# Editing a minibinder against a Sphingomonadales glutathione peroxidase

The target is glutathione peroxidase from Sphingomonadales.

Target sequence: MVFSATRAQTPPPPVSAPAPASAVGKPAAKSAYDFTLTRIDGKPLPLSAYKGQVVLLVNTASFCGFTPQYEGLQKLQTAYQGKGFTVIGVPSGDFMSQEYDDNGKIKEFCDTKFGITFPMAEKAHVKGPQAIPLYRWAKAQIPAENEPKWNFHKFLIGKDGKVIAGFNSKVTPQSPELTGAIEKAIKA

Starting minibinder: NAYRDYLDDLDDFYDKLERDRRLRRQARLTRRFIRMLRRMLDNEDDDADDWAYYFLLDQIYLLDRLERDADDDDARRAIRREKRRIRRFLRR

All structures and binding effects here are computed predictions that only experiments could confirm.

## Round 1: L37P

Binder residue L37, in helix 2, packs against the target's M96. For the L37P variant, the predicted strength of binding shrinks sharply.

The model cannot place this binder with confidence. Proline lacks the backbone NH that a helix needs, so it probably distorts helix 2 as well as removing leucine's contact. The starting sequence remains the working design.

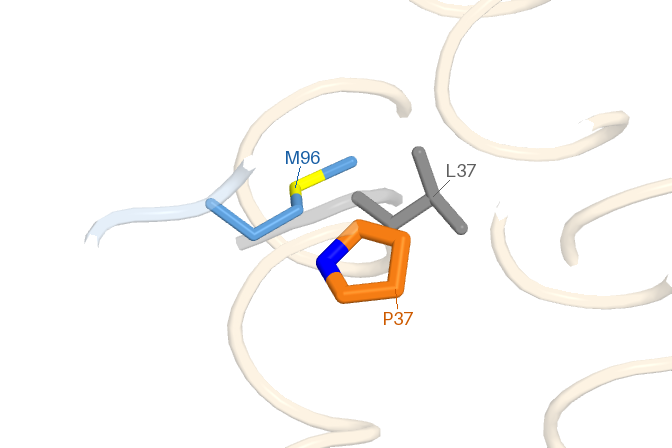
L37P beside target M96, with the old side chain in gray, the new one in orange and the target in blue. Each close-up shows one of several predicted models, with close polar atoms joined by dashes; the discussion ignores those that don't recur across predictions.

## Round 2: F33Y/F55L/D58P

In binder helix 2, F33 rests on target M96 and Q98. In helix 3, F55 meets target M96 and W150, while D58 hydrogen-bonds to the target's G65 backbone and W150. The short version for F33Y/F55L/D58P: likely much worse binding.

No reliable pose emerges. D58P is a natural suspect, since it removes hydrogen-bond acceptors and puts proline inside a helix, but the effects cannot be separated. The edits are dropped.

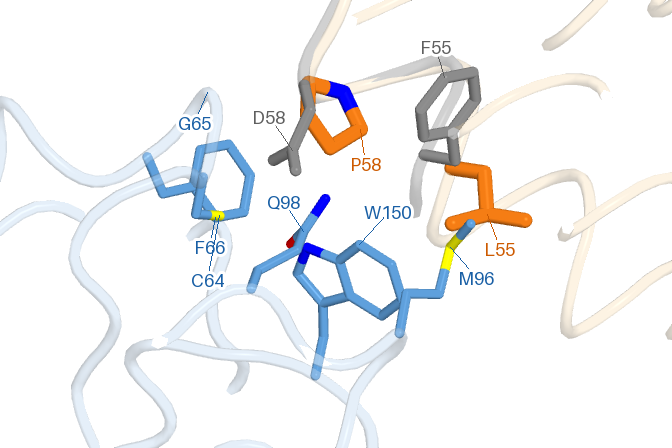
D58P and F55L laid onto the earlier pose, near target G65, M96 and W150.

## Round 3: L57M

L57, in binder helix 3, lies against target F66 and K170. L57M is flagged as probably looser than the working design in the prediction.

Methionine keeps F66 but loses K170, and binder Y54 stops packing against target N168. Branched leucine may fill this spot better than a slender, flexible chain, and it stays.

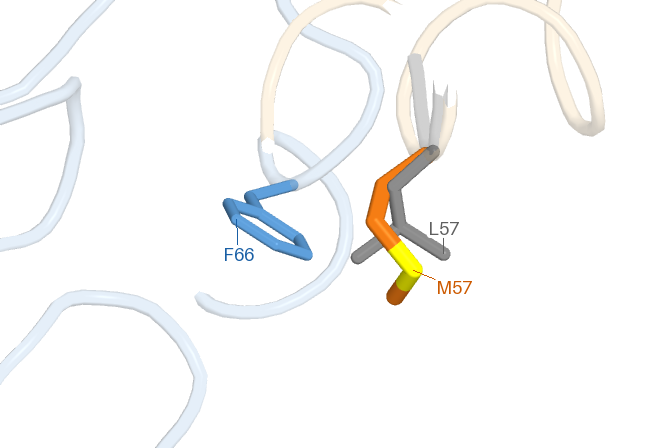
L57M near target F66, with the old binder laid onto the new pose.

## Round 4: D58V

This edit changes only binder D58, the hydrogen-bond partner of the target's G65 backbone and W150. Under D58V, the predicted affinity moves steeply downward.

The binder has no dependable placement. Valine's side chain cannot accept hydrogen bonds, so it would likely leave the target's donors covered but unpaired. Aspartate is retained.

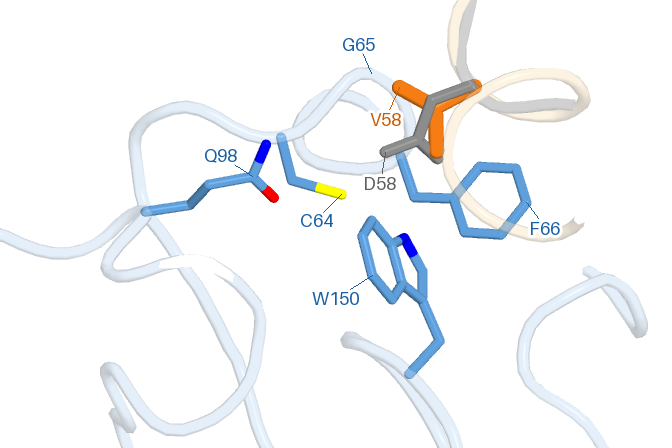
D58V laid onto the earlier pose, near target G65, F66 and W150.

## Round 5: W51P

W51, in binder helix 3, spreads across target D94, F95, M96 and W150. For the W51P variant, the modelled strength of binding shrinks greatly.

Proline only grazes target K149 and W150, and the pose shifts. Binder D58 finds a hydrogen bond to target Q98, but the salt bridge from binder D47 to target K127 disappears. Losing a broad ring and straining the helix probably both contribute. The edit is discarded.

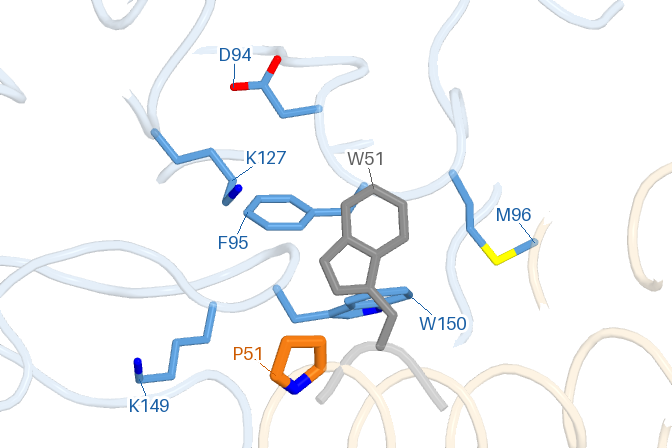
W51P among target F95, M96, K149 and W150.

## Round 6: M36K/Y53F/F55I

Binder M36, in helix 2, touches target M96. In helix 3, Y53 hydrogen-bonds to target K170, and F55 packs against target M96 and W150. The short version for M36K/Y53F/F55I: much worse binding is expected.

No trustworthy pose is found. The edits add a charge, remove a hydroxyl and replace an aromatic ring, and any of these could matter. None is kept.

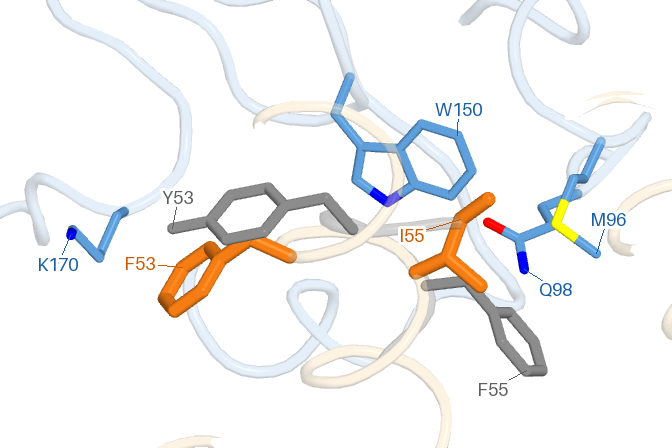
F55I and Y53F with target M96, W150 and K170.

## Round 7: M36Q

Here binder M36, the helix 2 neighbor of target M96, changes alone. M36Q is flagged as probably tighter than the working design in the model.

Glutamine still packs against M96, and binder L29 gains a contact with target F63. Later models of this design also show Q36 hydrogen-bonding to the M96 backbone. A long side chain with a polar tip may suit this site better than a wholly nonpolar one. M36Q enters the working design.

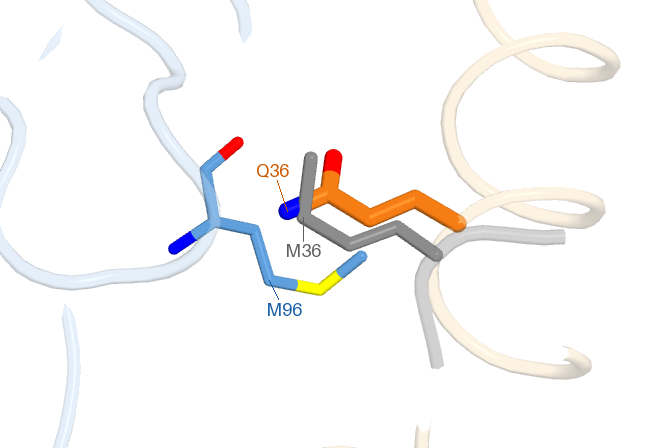
M36Q beside target M96.

## Round 8: D50E/W51F/R65Q

All three positions lie in binder helix 3. D50 has no stable target contact, W51 covers target D94, F95, M96 and W150, and R65 brushes target P68. Under D50E/W51F/R65Q, the computed affinity moves upward.

The longer E50 reaches target K149 and packs against it. F51 gives up D94 but keeps the three hydrophobic partners, while Q65 still only brushes P68. Extra reach and a more compact ring are plausible explanations, though neither is tested alone. All three edits are carried forward.

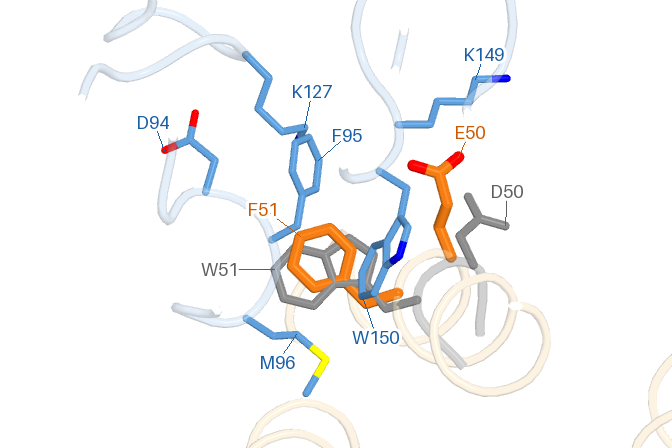
W51F and D50E near target F95, M96, K149 and W150.

## Round 9: E50I/F55L/D58E

In binder helix 3, E50 contacts target K149, and F55 meets target M96 and W150. D58 nestles against target C64, G65 and F66, hydrogen-bonding to the G65 backbone and W150. For the E50I/F55L/D58E variant, the expected strength of binding shrinks.

I50 loses K149 and L55 loses M96. E58 keeps both hydrogen bonds and adds one to target Q98, but binder Y54 loses its hydrogen bond and packing with target N168. The losses seem to outweigh the gain, and the working design stands.

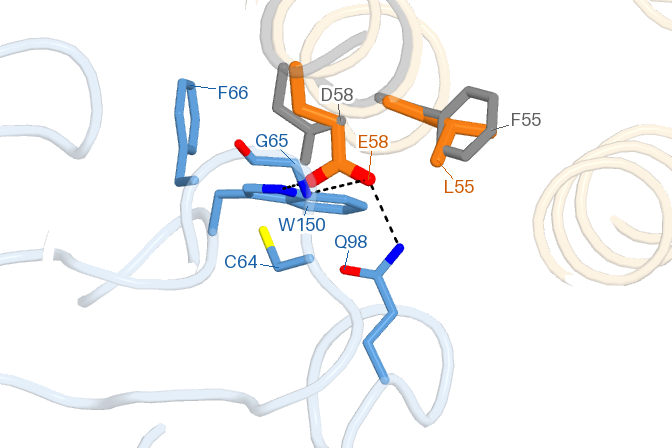
D58E and F55L near target G65, Q98 and W150, with the old binder laid onto the new pose.

## Round 10: L29R

L29, in binder helix 2, leans on target F63. The short version for L29R: likely no change in predicted binding.

Arginine also packs against F63, perhaps using its long carbon stem in place of leucine's branches. Binder Y54 loses its packing with target N168 at no evident net cost, which weakens that contact as an explanation for round 3. Leucine stays.

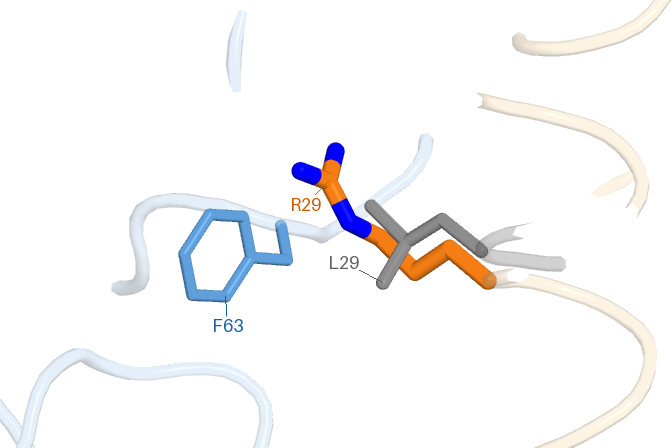
L29R beside target F63.

## Round 11: L29G/Q36K/L37M

In binder helix 2, L29 touches target F63, while Q36 and L37 touch target M96, with Q36 also hydrogen-bonding to its backbone. L29G/Q36K/L37M is flagged as probably looser than the working design, by the model's estimate.

G29 loses F63. K36 and M37 both still meet M96, but the hydrogen bond is gone. Glycine may also loosen the helix, though no single edit can be blamed. The set is dropped.

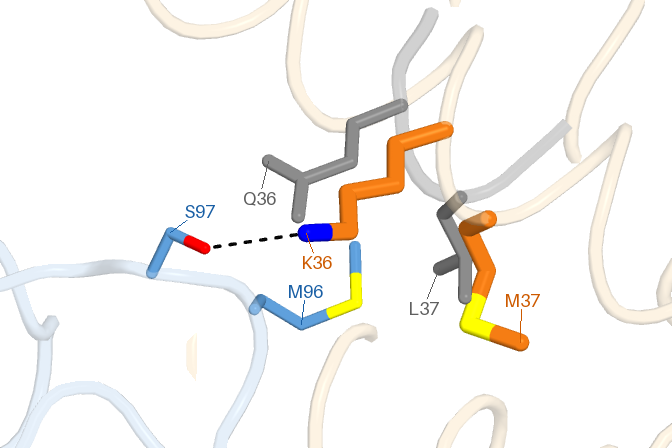
Q36K and L37M near target M96 and S97.

## Round 12: L37I

Binder L37, packed against target M96, becomes its isomer. Under L37I, the modelled affinity moves downward.

I37 still contacts M96. Elsewhere, binder E50 gains a salt bridge with target K149, and binder D58 loses its packing with target F66. These contacts do not clearly explain the decline. Isoleucine branches closer to the backbone and may fit the helix less comfortably. L37 is retained.

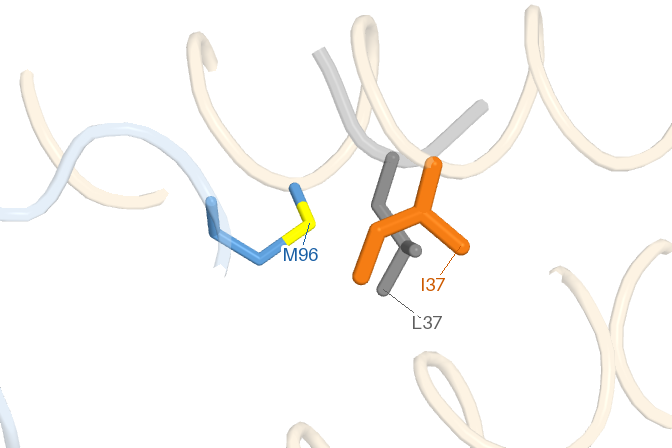
L37I beside target M96.

## Round 13: L29H/F33I/Y61F

In the working design, L29 and F33 of helix 2 both meet target F63, and F33 also touches target Q98. Binder Y61, in helix 3, rests on target F66. For the L29H/F33I/Y61F variant, the computed strength of binding shrinks.

H29 scarcely reaches F63, I33 trades F63 for target M96, and F61 keeps F66. Binder D47 also loses its salt bridge to target K127. Poorer coverage of F63 is one possible cause. The edits are set aside.

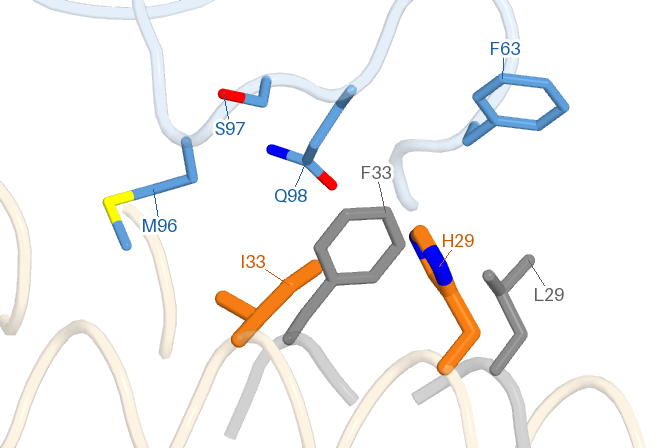
F33I and L29H near target F63, M96 and Q98.

## Round 14: L37K/F51Y/Y61F

Binder L37 touches target M96, binder F51 covers target F95, M96 and W150, and binder Y61 meets target F66. The short version for L37K/F51Y/Y61F: likely far worse binding, as modelled.

K37 stays on M96, and F61 keeps F66 while adding target G65. Y51 hydrogen-bonds to target K127 but leaves M96. Binder D47 loses its salt bridge to K127, and binder D58 its hydrogen bond to W150. Added polarity around a hydrophobic patch may be disrupting the fit. Nothing is carried forward.

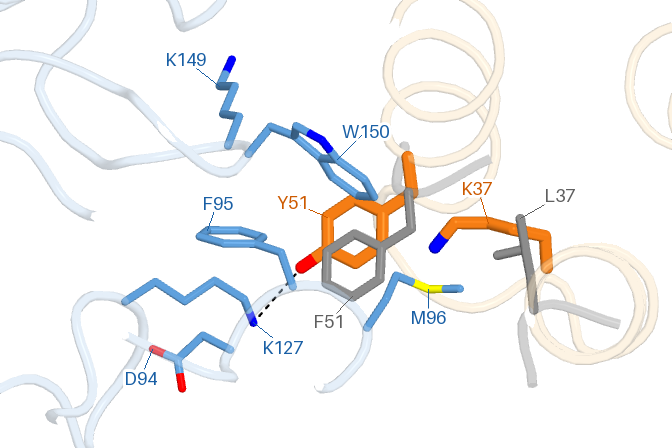
F51Y and L37K near target F95, M96, K127 and W150.

## Round 15: D72S

D72 sits in a binder loop with no lasting target contact. D72S is flagged as probably indistinguishable from the working design in predicted binding.

Serine makes no steady contact either, so this charge seems unimportant to the interface. D72 stays.

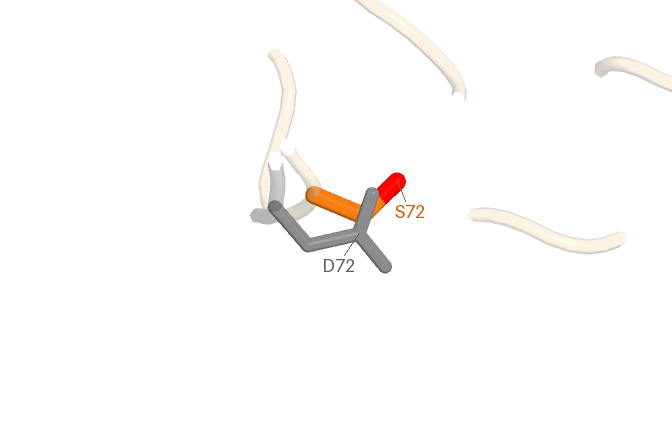
D72S, with no target residue close enough to draw.

## Round 16: L29V/F51W/L62F

Binder L29 contacts target F63, and binder F51 covers target F95, M96 and W150. L62, in binder helix 3, skims target G65. Under L29V/F51W/L62F, the expected affinity moves downward.

The shorter V29 loses F63, as does binder F33. W51 keeps the same partners, and F62 still only skims G65. Uncovering F63 may contribute, but the larger rings could too. The working design is unchanged.

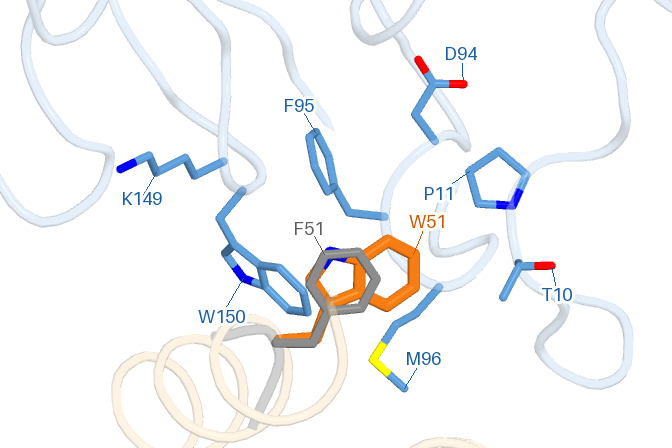
F51W near target F95, M96 and W150, with the old binder laid onto the new pose.

## Round 17: Q36K/E44A/E82T

Binder Q36 packs against target M96 and hydrogen-bonds to its backbone. Binder E44, in a loop, and E82, in helix 4, have no stable target contacts. For the Q36K/E44A/E82T variant, the predicted strength of binding persists.

K36 keeps the packing without the hydrogen bond, while A44 and T82 remain out of contact. That bond therefore looks dispensable, and lysine at 36 is unlikely to be the main problem in rounds 6 and 11. The edits are not adopted.

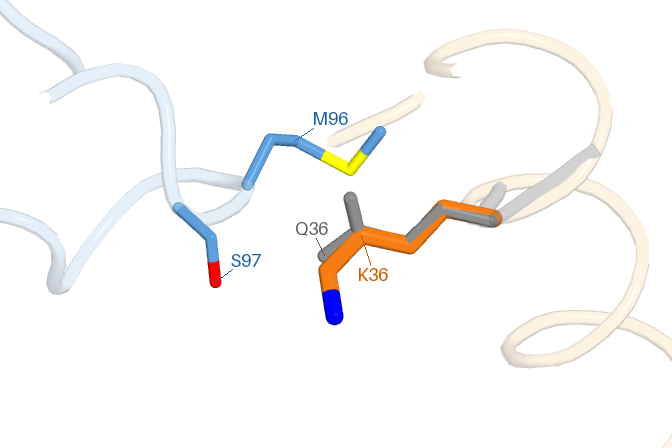
Q36K near target M96 and S97.

## The final design

The best design carries M36Q/D50E/W51F/R65Q, from rounds 7 and 8. It has a confidently modelled interface and is predicted to bind far better than the start.

Final sequence: NAYRDYLDDLDDFYDKLERDRRLRRQARLTRRFIRQLRRMLDNEDDDADEFAYYFLLDQIYLLDQLERDADDDDARRAIRREKRRIRRFLRR

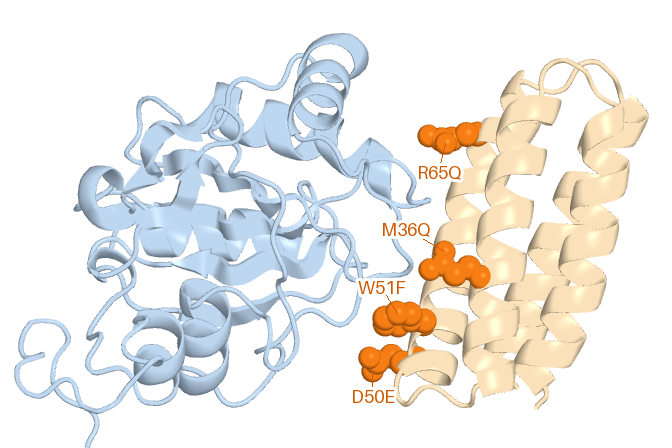
The final complex, with the target pale blue, the binder pale orange and the side chains that differ from the start as orange spheres.

## What this target wants from a binder

The predictions favor two intact helices laid across the target's loops, with hydrophobic side chains gathered around target F95, M96 and W150. Binder F51 and F55 supply aromatic rings there, although their contributions are judged largely from combined edits. Binder L37 adds packing on M96 and does better than even isoleucine. Position 36 favors glutamine over methionine and appears to tolerate lysine.

Beside this patch, the models favor an acceptor at binder position 58 for the target's G65 backbone and W150. Aspartate serves, and glutamate makes the same bonds but appears only in a variant predicted to be weaker. Binder L57, preferred to methionine, joins Y61 in covering target F66. Target F63 is met by binder F33 and by a side chain with enough reach at 29, leucine or arginine.

Around the edge, the favored design pairs binder D47 with target K127, E50 with K149, and Y54 with K149, W150 and N168. The changes tried at binder positions 44, 72 and 82 appear to matter little.

The predictions argue against proline in the contact helices and a nonpolar residue at 58. More tentatively, they disfavor short side chains at 29 and added polarity at 37 and 51. A new hydrogen bond or salt bridge is no guarantee of improvement, since several variants gain one and are still predicted to bind less well.